Mutating a nanobody against Caulobacter CheD

The target was the probable chemoreceptor glutamine deamidase CheD from Caulobacter sp.: MMGQAHAEDSGPAIKVHVTQGESHVSADPQVVMTTVLGSCIAACLRDPTTGIGGMNHFLLPDSGDRKDGGDAVRYGAYAMELLINGLLKKGARRDRLEAKIFGGGKLFDGLSDVGASNAAFAERFLRDEGIPIVSSSTGGLSARRVEFWPASGRVRQRLVAVDNAPAEVRRPTPAVAPTANSGDLELF

The starting binder was a nanobody (VHH): QLQLVESGGGLVQAGGSMRLSCAASGTLFGYEMGWHRQAPGKQRELVAKIYYGSIDYDDSVKGRFTISRDNTKNTVYLQMNSLKVEDTAVYYCAATRVFPDPSDYWGQGTQVTVSS

Modelled complex:
Amino acid sequence: MMGQAHAEDSGPAIKVHVTQGESHVSADPQVVMTTVLGSCIAACLRDPTTGIGGMNHFLLPDSGDRKDGGDAVRYGAYAMELLINGLLKKGARRDRLEAKIFGGGKLFDGLSDVGASNAAFAERFLRDEGIPIVSSSTGGLSARRVEFWPASGRVRQRLVAVDNAPAEVRRPTPAVAPTANSGDLELF
Amino acid sequence: QLQLVESGGGLVQAGGSMRLSCAASGTLFGYEMGWHRQAPGKQRELVAKIYYGSIDYDDSVKGRFTISRDNTKNTVYLQMNSLKVEDTAVYYCAATRVFPDPSDYWGQGTQVTVSS
């Protein structure tokens, strides 16, 4: 047997866990992005030509009494804008982006279906931006463990019973507020 | 450096319809888009604004005006139906962005005149 090592065969994948409110972008074929979803949504966006992909993980905050979604829509759009801007900064092109979306489960945690609202927002956002959803797995009663390989576009999903899911999935926090803190200031 | 150019204004009889267009020189991604108007001797006022599924109208135009946007064409529209003489104004297209840095762009305006 030859004494040469196969350097490409010897290392594990680089795992990046994407938590609520975060996004990550990569073109590295060794990177796999992972997340666990209850009612939250993960959007996996990718430019197939460049192999640049990314994942976010978000939950819309409660819109209170506003029926049009109000500030919740802005928080969700911010999560998507962060991901898309990150992809563009790495060299992805907007007109080539494709999306896969996951999550939006109805976990028994109240009267409203927060998961359906999160999924509906993600679908509306992507449609309005002209980004095709080429694959989706939303709704249902189970949590999801999702793995996404941004360079190849490969996704792997497992359904997880809610009782076996991490605590963060069973009691998610509201979406993280935008970091700019400029919502009170408008330039005219 | 986003530039906005309004078109579609002109003279219309009361009760008529008109569609305004606002063409952007670049992507509308991330912008809240809106129409404002300024009648002679009055302050500029919001008519309608749109940010994904969030749409707001001034009470005076609800049910008569419809804002829409087509990000693939970088264009925003204002469909104005059942026009009234008090809708006479210069109509301005505006693009507002809060993230990552605040920005605010305006078109030059297009005159809408509603005659009785």
């Amino acid at each position: 047997m030859m004494g040469q090592a196969h350097a490409e065969d010897s290392g594990p994948a680089i795992k990046v866990h994407v938590t609520q409110g975060e996004s990550h972008v990569s073109a590295d074929p060794q990177v796999v992005m992972t997340t666990v979803l209850g009612s939250c949504i993960a959007a996996c966006l990718r430019d197939p030509t460049t192999g640049i992909g990314g994942m976010n993980h978000f939950l819309l905050p409660d819109s209170g009494d506003r029926k049009d979604g109000g500030d919740a829509v802005r928080y969700g759009a911010y999560a998507m804008e962060l991901l898309i801007n990150g992809l563009l900064k790495k060299g992805a092109r907007r007109d080539r982006l494709e999306a896969k979306i996951f999550g939006g489960g109805k976990l028994f945690d109240g009267l409203s279906d927060v998961g359906a609202s999160n999924a509906a927002f993600a679908e509306r956002f992507l449609r309005d931006e002209g980004i095709p959803i080429v694959s989706s797995s939303t709704g249902g009663l189970s949590a999801r463990r999702v793995e996404f390989w941004p360079a190849s576009g490969r996704v792997r999903q497992r359904l997880v019973a809610v009782d076996n899911a991490p605590a963060e999935v069973r009691r998610p926090t509201p979406a993280v507020a935008p970091t700019a803190n400029s919502g009170d200031l408008e330039l005219f | 450096q986003l530039q906005l150019v309004e078109s579609g204004g002109g003279l219309v009889q009361a009760g008529g319809s008109m569609r305004l267009s606002c063409a952007a020189s670049g992507t509308l991604f991330g912008y809240e888009m809106g129409w404002h108007r300024q009648a002679p001797g009055k302050q500029r006022e919001l008519v309608a604004k749109i940010y994904y599924g969030s749409i707001d109208y001034d009470d005076s135009v609800k049910g008569r005006f419809t804002i829409s946007r087509d990000n693939t064409k970088n264009t925003v529209y204002l469909q104005m139906n059942s026009l009234k003489v008090e809708d006479t104004a210069v109509y301005y297209c505006a693009a507002t962005r809060v993230f990552p840095d605040p920005s605010d762009y305006w078109g030059q305006g297009t005159q809408v005149t509603v005659s009785s």

The site on CheD was mostly helical, comprising V73, R74, A77, Y78, E81, L82, I84, N85 and R94, along with R124, F125, D128 and E129. Target loops added G70, P178 and F188. Residues are numbered sequentially along each chain, not by an antibody scheme. All structures, and all verdicts on whether a mutation strengthened, weakened or maintained binding, came from computation rather than experiment.

Each mutant was made from the current lead and compared with it. At first this was the starting nanobody, which could not be placed on CheD with confidence.

R97H, in the binder's CDR3, left predicted binding as poor as before. Neither the long, positive arginine nor the smaller, mostly neutral histidine gave a reliable pose, so there were no contacts to interpret.

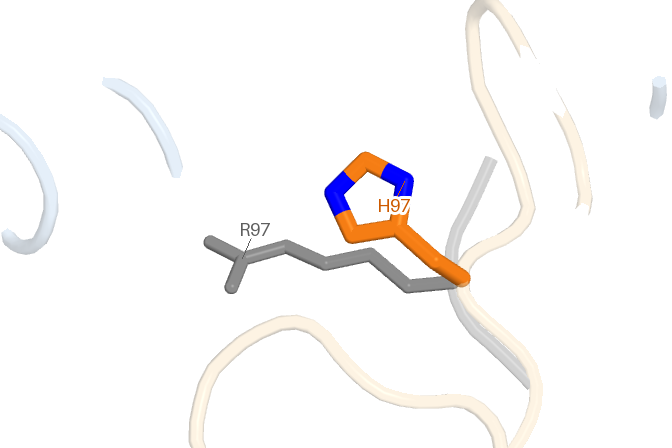
R97H, with the old binder laid onto the new pose, the old side chain gray and the new one orange; target residues, blue in close-ups, are too distant to appear here. These views use one predicted model apiece and draw its polar contacts as dashes; a bond that most other predictions lack is treated as absent in the text.

T27Q, in CDR1, brought no predicted improvement either. A longer polar side chain left the binder's placement just as uncertain, and the mutation was set aside.

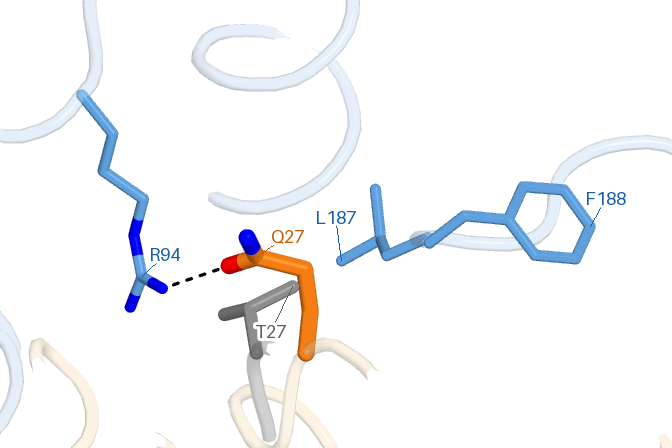
T27Q, shown with target R94, L187 and F188.

With D104E, in CDR3, predicted binding was again unchanged. The mutation kept the negative charge and lengthened the side chain by one carbon, but the complex remained unresolved. The starting design stayed the current lead.

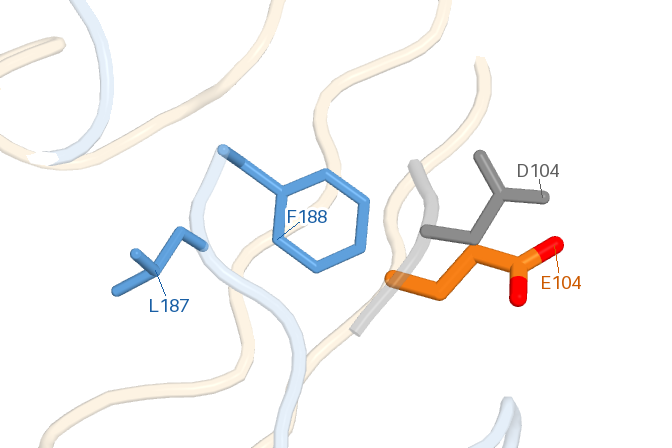
D104E, shown with target L187 and F188.

S54V, in CDR2, was expected to help slightly, and this mutant became the current lead. It replaced a small hydroxyl-bearing side chain with a branched hydrophobic one. Because the pose was unreliable both before and after, the gain could not be assigned to any contact.

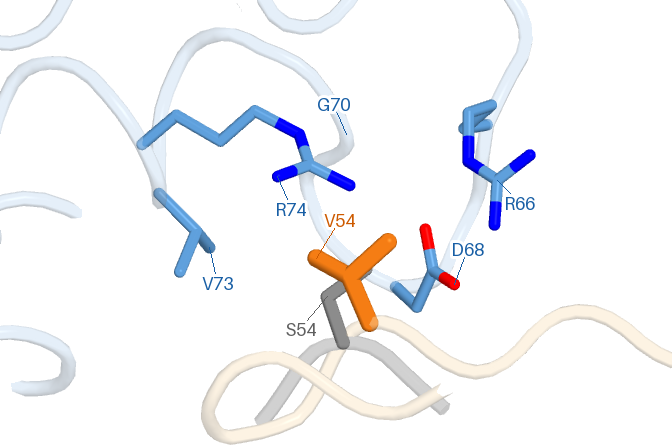
S54V, with target R66, D68, G70, V73 and R74.

P100F, in CDR3, improved predicted binding greatly. The binder now had a credible pose, in which the new phenylalanine lay against target Y78, E81 and L82. An aromatic ring suits such a surface, made of a tyrosine ring, a leucine and the carbon stem of a glutamate. Removing proline also freed the backbone, so the gain may have come from the ring, the loop's shape or both. The current lead now carried S54V and P100F.

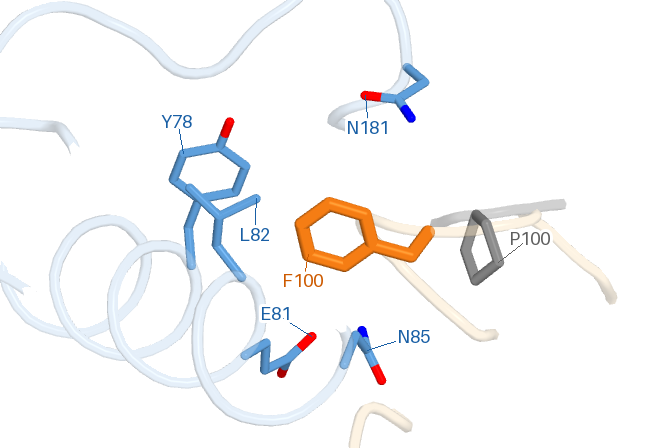
P100F, with target Y78, E81, L82, N85 and N181.

The neighbouring CDR3 mutant F99L was predicted to bind more weakly and was dropped. Binder F99 had rested against target Y78 and P178, whereas leucine reached only Y78. The pose shifted, separating binder V54 from target G70 and bringing binder E32 near the like charges of target D184 and E186. A new contact between binder L46 and target F188 apparently did not compensate. The broad ring probably filled this position better.

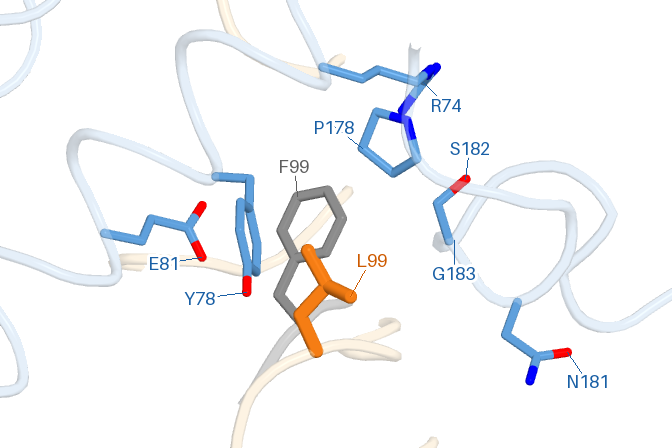
F99L, with target residues including R74, Y78, E81 and P178.

T27Q, tried again on the current lead, left predicted binding about the same and was not kept. Threonine had packed against target R94, which glutamine only grazed. In the shifted pose, binder E32 lost its salt bridge to target R74, while binder Y52 met target D128 and binder F100 gained a backbone hydrogen bond with target E186. Losses and gains seemed to cancel.

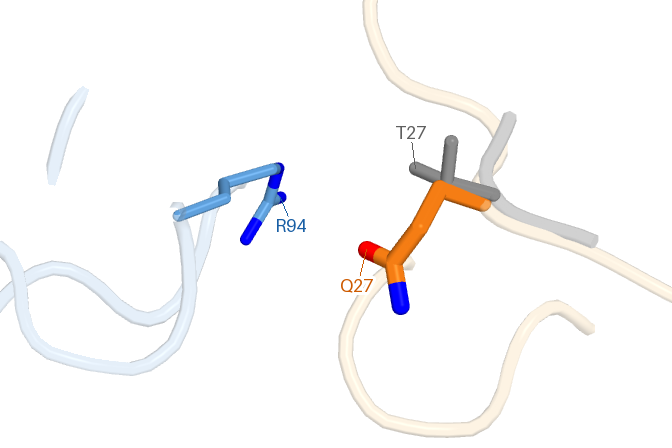
T27Q, shown with target R94.

I55T, in CDR2, made little predicted difference. Isoleucine had only brushed target R66 and D68, and threonine formed backbone hydrogen bonds with them. As the binder moved, its F100 reached target F188 and its F99 left target P178. Hydrogen bonds at a surface compete with water, which may be why these brought no net benefit. Isoleucine stayed.

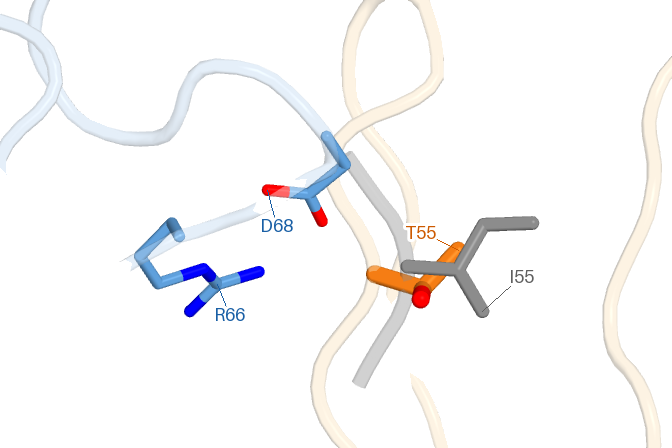
I55T, with target R66 and D68.

F100G left predicted binding essentially unchanged. The ring's packing against target Y78, E81 and L82 disappeared, and glycine made a backbone hydrogen bond to target N181. Binder K49 also gained a salt bridge to target E186. The ring was therefore dispensable, suggesting that part of the earlier gain had come from removing proline. The current lead kept F100.

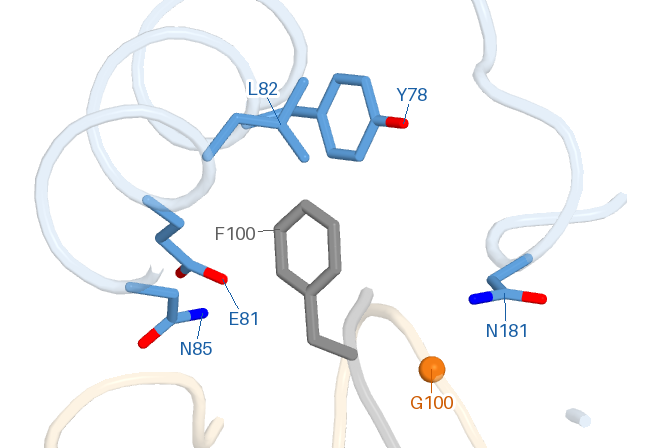
F100G, with target Y78, E81, L82, N85 and N181.

E32Q, in CDR1, was expected neither to help nor to hurt. Removing the charge cost the salt bridge to target R74, but glutamine hydrogen-bonded to the backbone of target E186 and F188 and packed against L187 and F188. The pose changed, and binder K49 paired with target E186. These contacts with the target's tail may have made up for the loss, but the mutation was not carried forward.

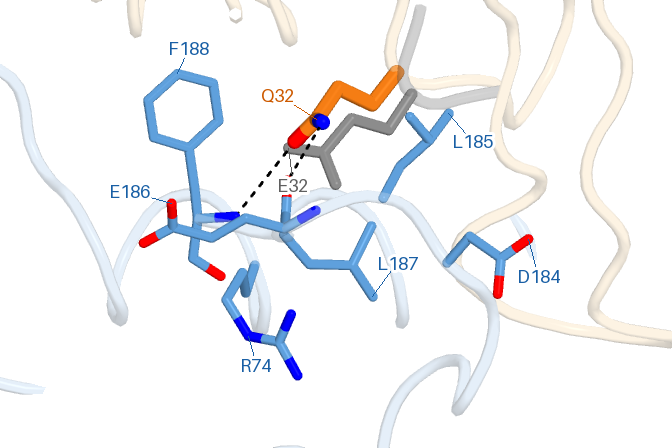
E32Q, with target R74 and the stretch from D184 to F188.

F100L sharply reduced predicted binding and was rejected. Leucine still touched target Y78 and reached F188, but no longer met E81 or L82. The binder also shifted, and its F99 came away from both target Y78 and P178. Since glycine had been tolerated, losing the ring could not be the whole cause. Leucine may have drawn CDR3 into an arrangement that dislodged F99, whose contact with target Y78 had survived in the glycine mutant.

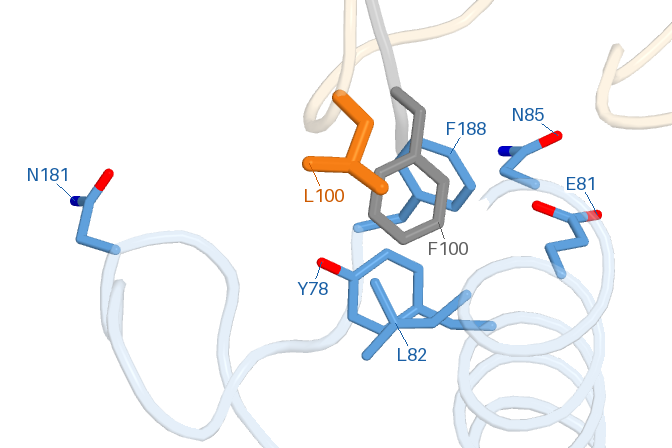
F100L, with target Y78, E81, L82, N85, N181 and F188.

The F100I mutant was also predicted to bind far more weakly. Where phenylalanine had sat against target Y78, E81 and L82, isoleucine gave no dependable pose, so contacts could not explain the result. One reading of the whole series was that the loop accepted a flat ring or a flexible glycine, but not a rigid proline or these branched aliphatic side chains. Hydrophobicity alone was not enough, and F100 remained.

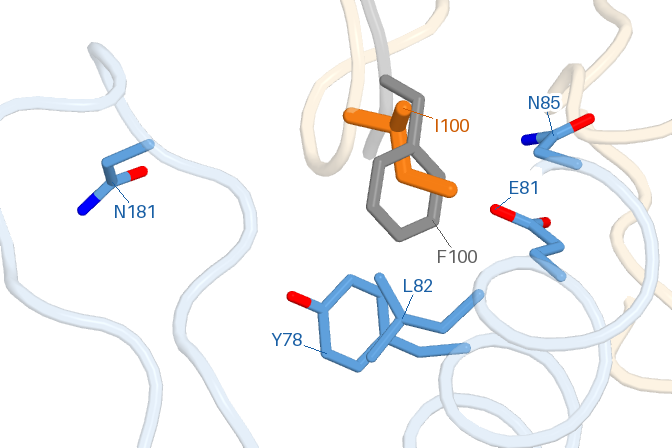
F100I, with target Y78, E81, L82, N85 and N181.

V54S restored the original CDR2 residue, with no appreciable change in predicted binding. Valine had touched target D68, G70 and V73; serine retained V73 and hydrogen-bonded to target R66. Elsewhere, binder E32 lost its salt bridge to target R74, and binder F100 added contacts with target E186 and L187. Valine stayed in the current lead, although its slight early advantage was no longer evident.

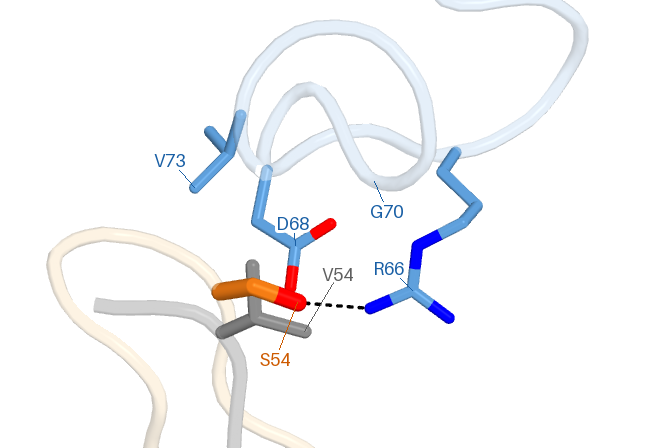
V54S, with target R66, D68, G70 and V73.

Predicted binding held steady with T27Y, which was not adopted. Tyrosine lay against target R94 as threonine had, while binder F29 lost its own contact with that arginine. In CDR3, V98 reached target L185 and P102 reached target D184. With threonine, glutamine and tyrosine all faring alike, binder position 27 appeared permissive.

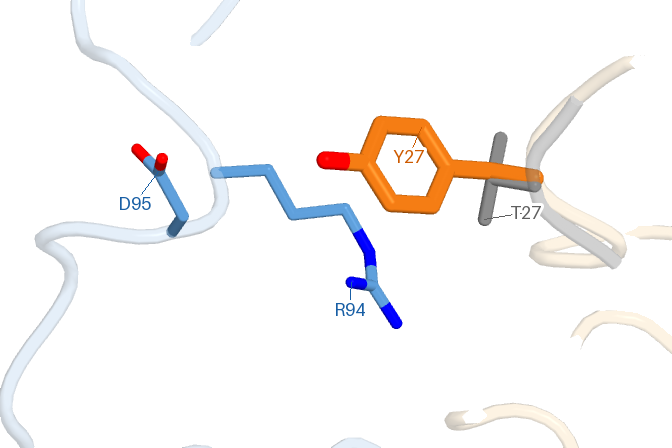
T27Y, with target R94 and D95.

V54N was likewise predicted to be neutral. Asparagine kept valine's packing against target G70 and V73 and added a hydrogen bond to the G70 backbone. However, binder E32 and Y51 lost their contacts with target R74, and binder N71 lost its hydrogen bond to target E129. This part of the site seemed to accept compact polar and hydrophobic residues alike, and valine was retained.

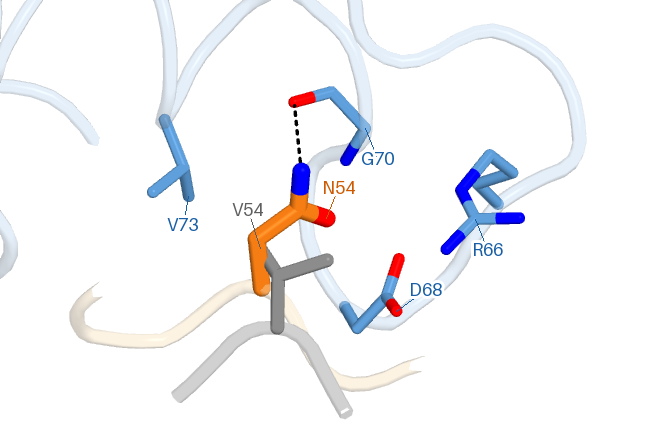
V54N, with target R66, D68, G70 and V73.

Y52G, in CDR2, was expected to hurt. The tyrosine had packed against target A77, F125 and E129 and hydrogen-bonded to E129, whereas glycine made only glancing contact with target V73 and A77. The pose moved too, taking binder F99 off target P178 and binder F100 off target E81. Tyrosine probably suited this patch by offering a ring to the hydrophobic residues and a hydroxyl to the carboxylate. The mutant was discarded.

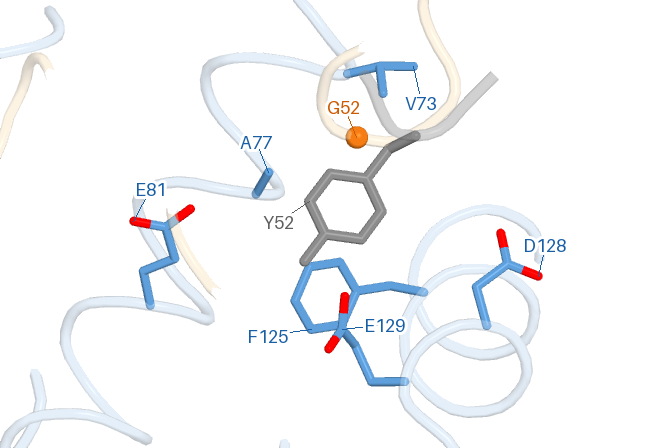
Y52G, with target V73, A77, E81, F125, D128 and E129.

T96W, in CDR3, left predicted binding much as it was. Threonine had made no lasting contact, and the far larger tryptophan reached target L185. Binder T27 gained a hydrogen bond to target R94, and the backbones of binder R44 and target F188 paired, but binder F100 lost target E81. Extra contact with the tail again gave no clear advantage, and the current lead stood.

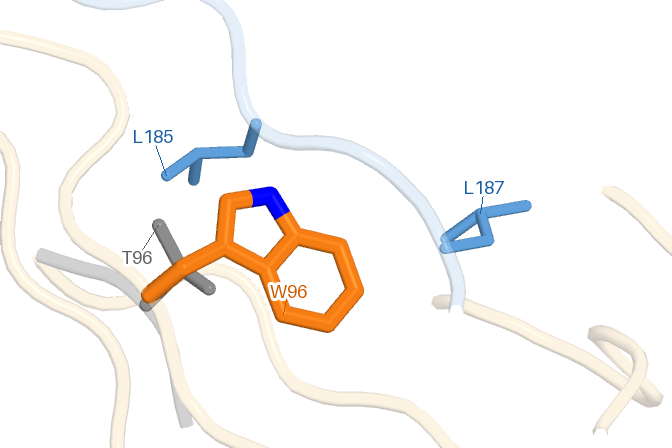
T96W, with target L185 and L187.

The CDR1 mutant Y31F was predicted to bind more tightly and became the current lead. Neither tyrosine nor phenylalanine made a persistent contact with CheD, so the contacts did not explain the gain. Removing the hydroxyl may have altered how CDR1 settled against the rest of the nanobody, but that remained conjecture.

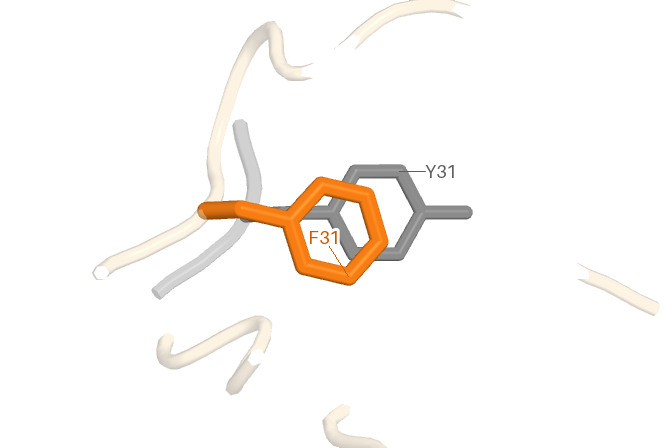
Y31F, with no target residue near enough to be drawn.

The best design overall combined Y31F, S54V and P100F: QLQLVESGGGLVQAGGSMRLSCAASGTLFGFEMGWHRQAPGKQRELVAKIYYGVIDYDDSVKGRFTISRDNTKNTVYLQMNSLKVEDTAVYYCAATRVFFDPSDYWGQGTQVTVSS

Its predicted binding was far better than that of the starting nanobody, although confidence in the modelled interface was only moderate.

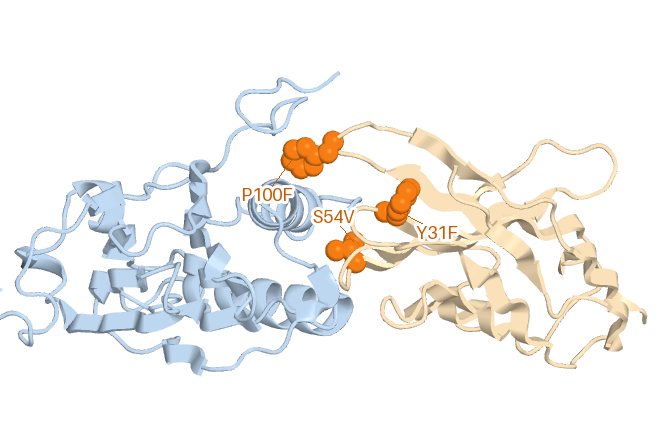
The whole final complex, with the target pale blue, the binder pale orange and the side chains that differ from the start as orange spheres.

Against this face of CheD, the predictions favored aromatic side chains from all three binder loops. In CDR1, F29 lay against target E81, I84, R94 and E129. In CDR2, Y51 packed against target R74 and A77 and hydrogen-bonded to E81, while binder Y52 covered target A77, F125, D128 and E129. Both Y52 and the binder's framework residue N71 hydrogen-bonded to target E129. In CDR3, F99 met target R74, Y78 and P178, binder F100 met target Y78, E81 and L82, and binder P102 touched target F188. Binder F29, Y51, N71 and P102 were never mutated, so their importance rested on the modelled structure alone.

Among the binder positions tested, the predictions favored tyrosine at 52, phenylalanine at 99, and phenylalanine or glycine at 100. They also preferred phenylalanine to tyrosine at 31, outside the direct contacts. Position 54, beside target G70 and V73, accepted valine, serine or asparagine, and positions 27, 32, 55 and 96 tolerated the mutations tried. Added contacts with the target's tail brought no net predicted gain. The choices to avoid, by these predictions, were stripping the side chain from 52, replacing the ring at 99 with leucine, and placing proline, leucine or isoleucine at 100.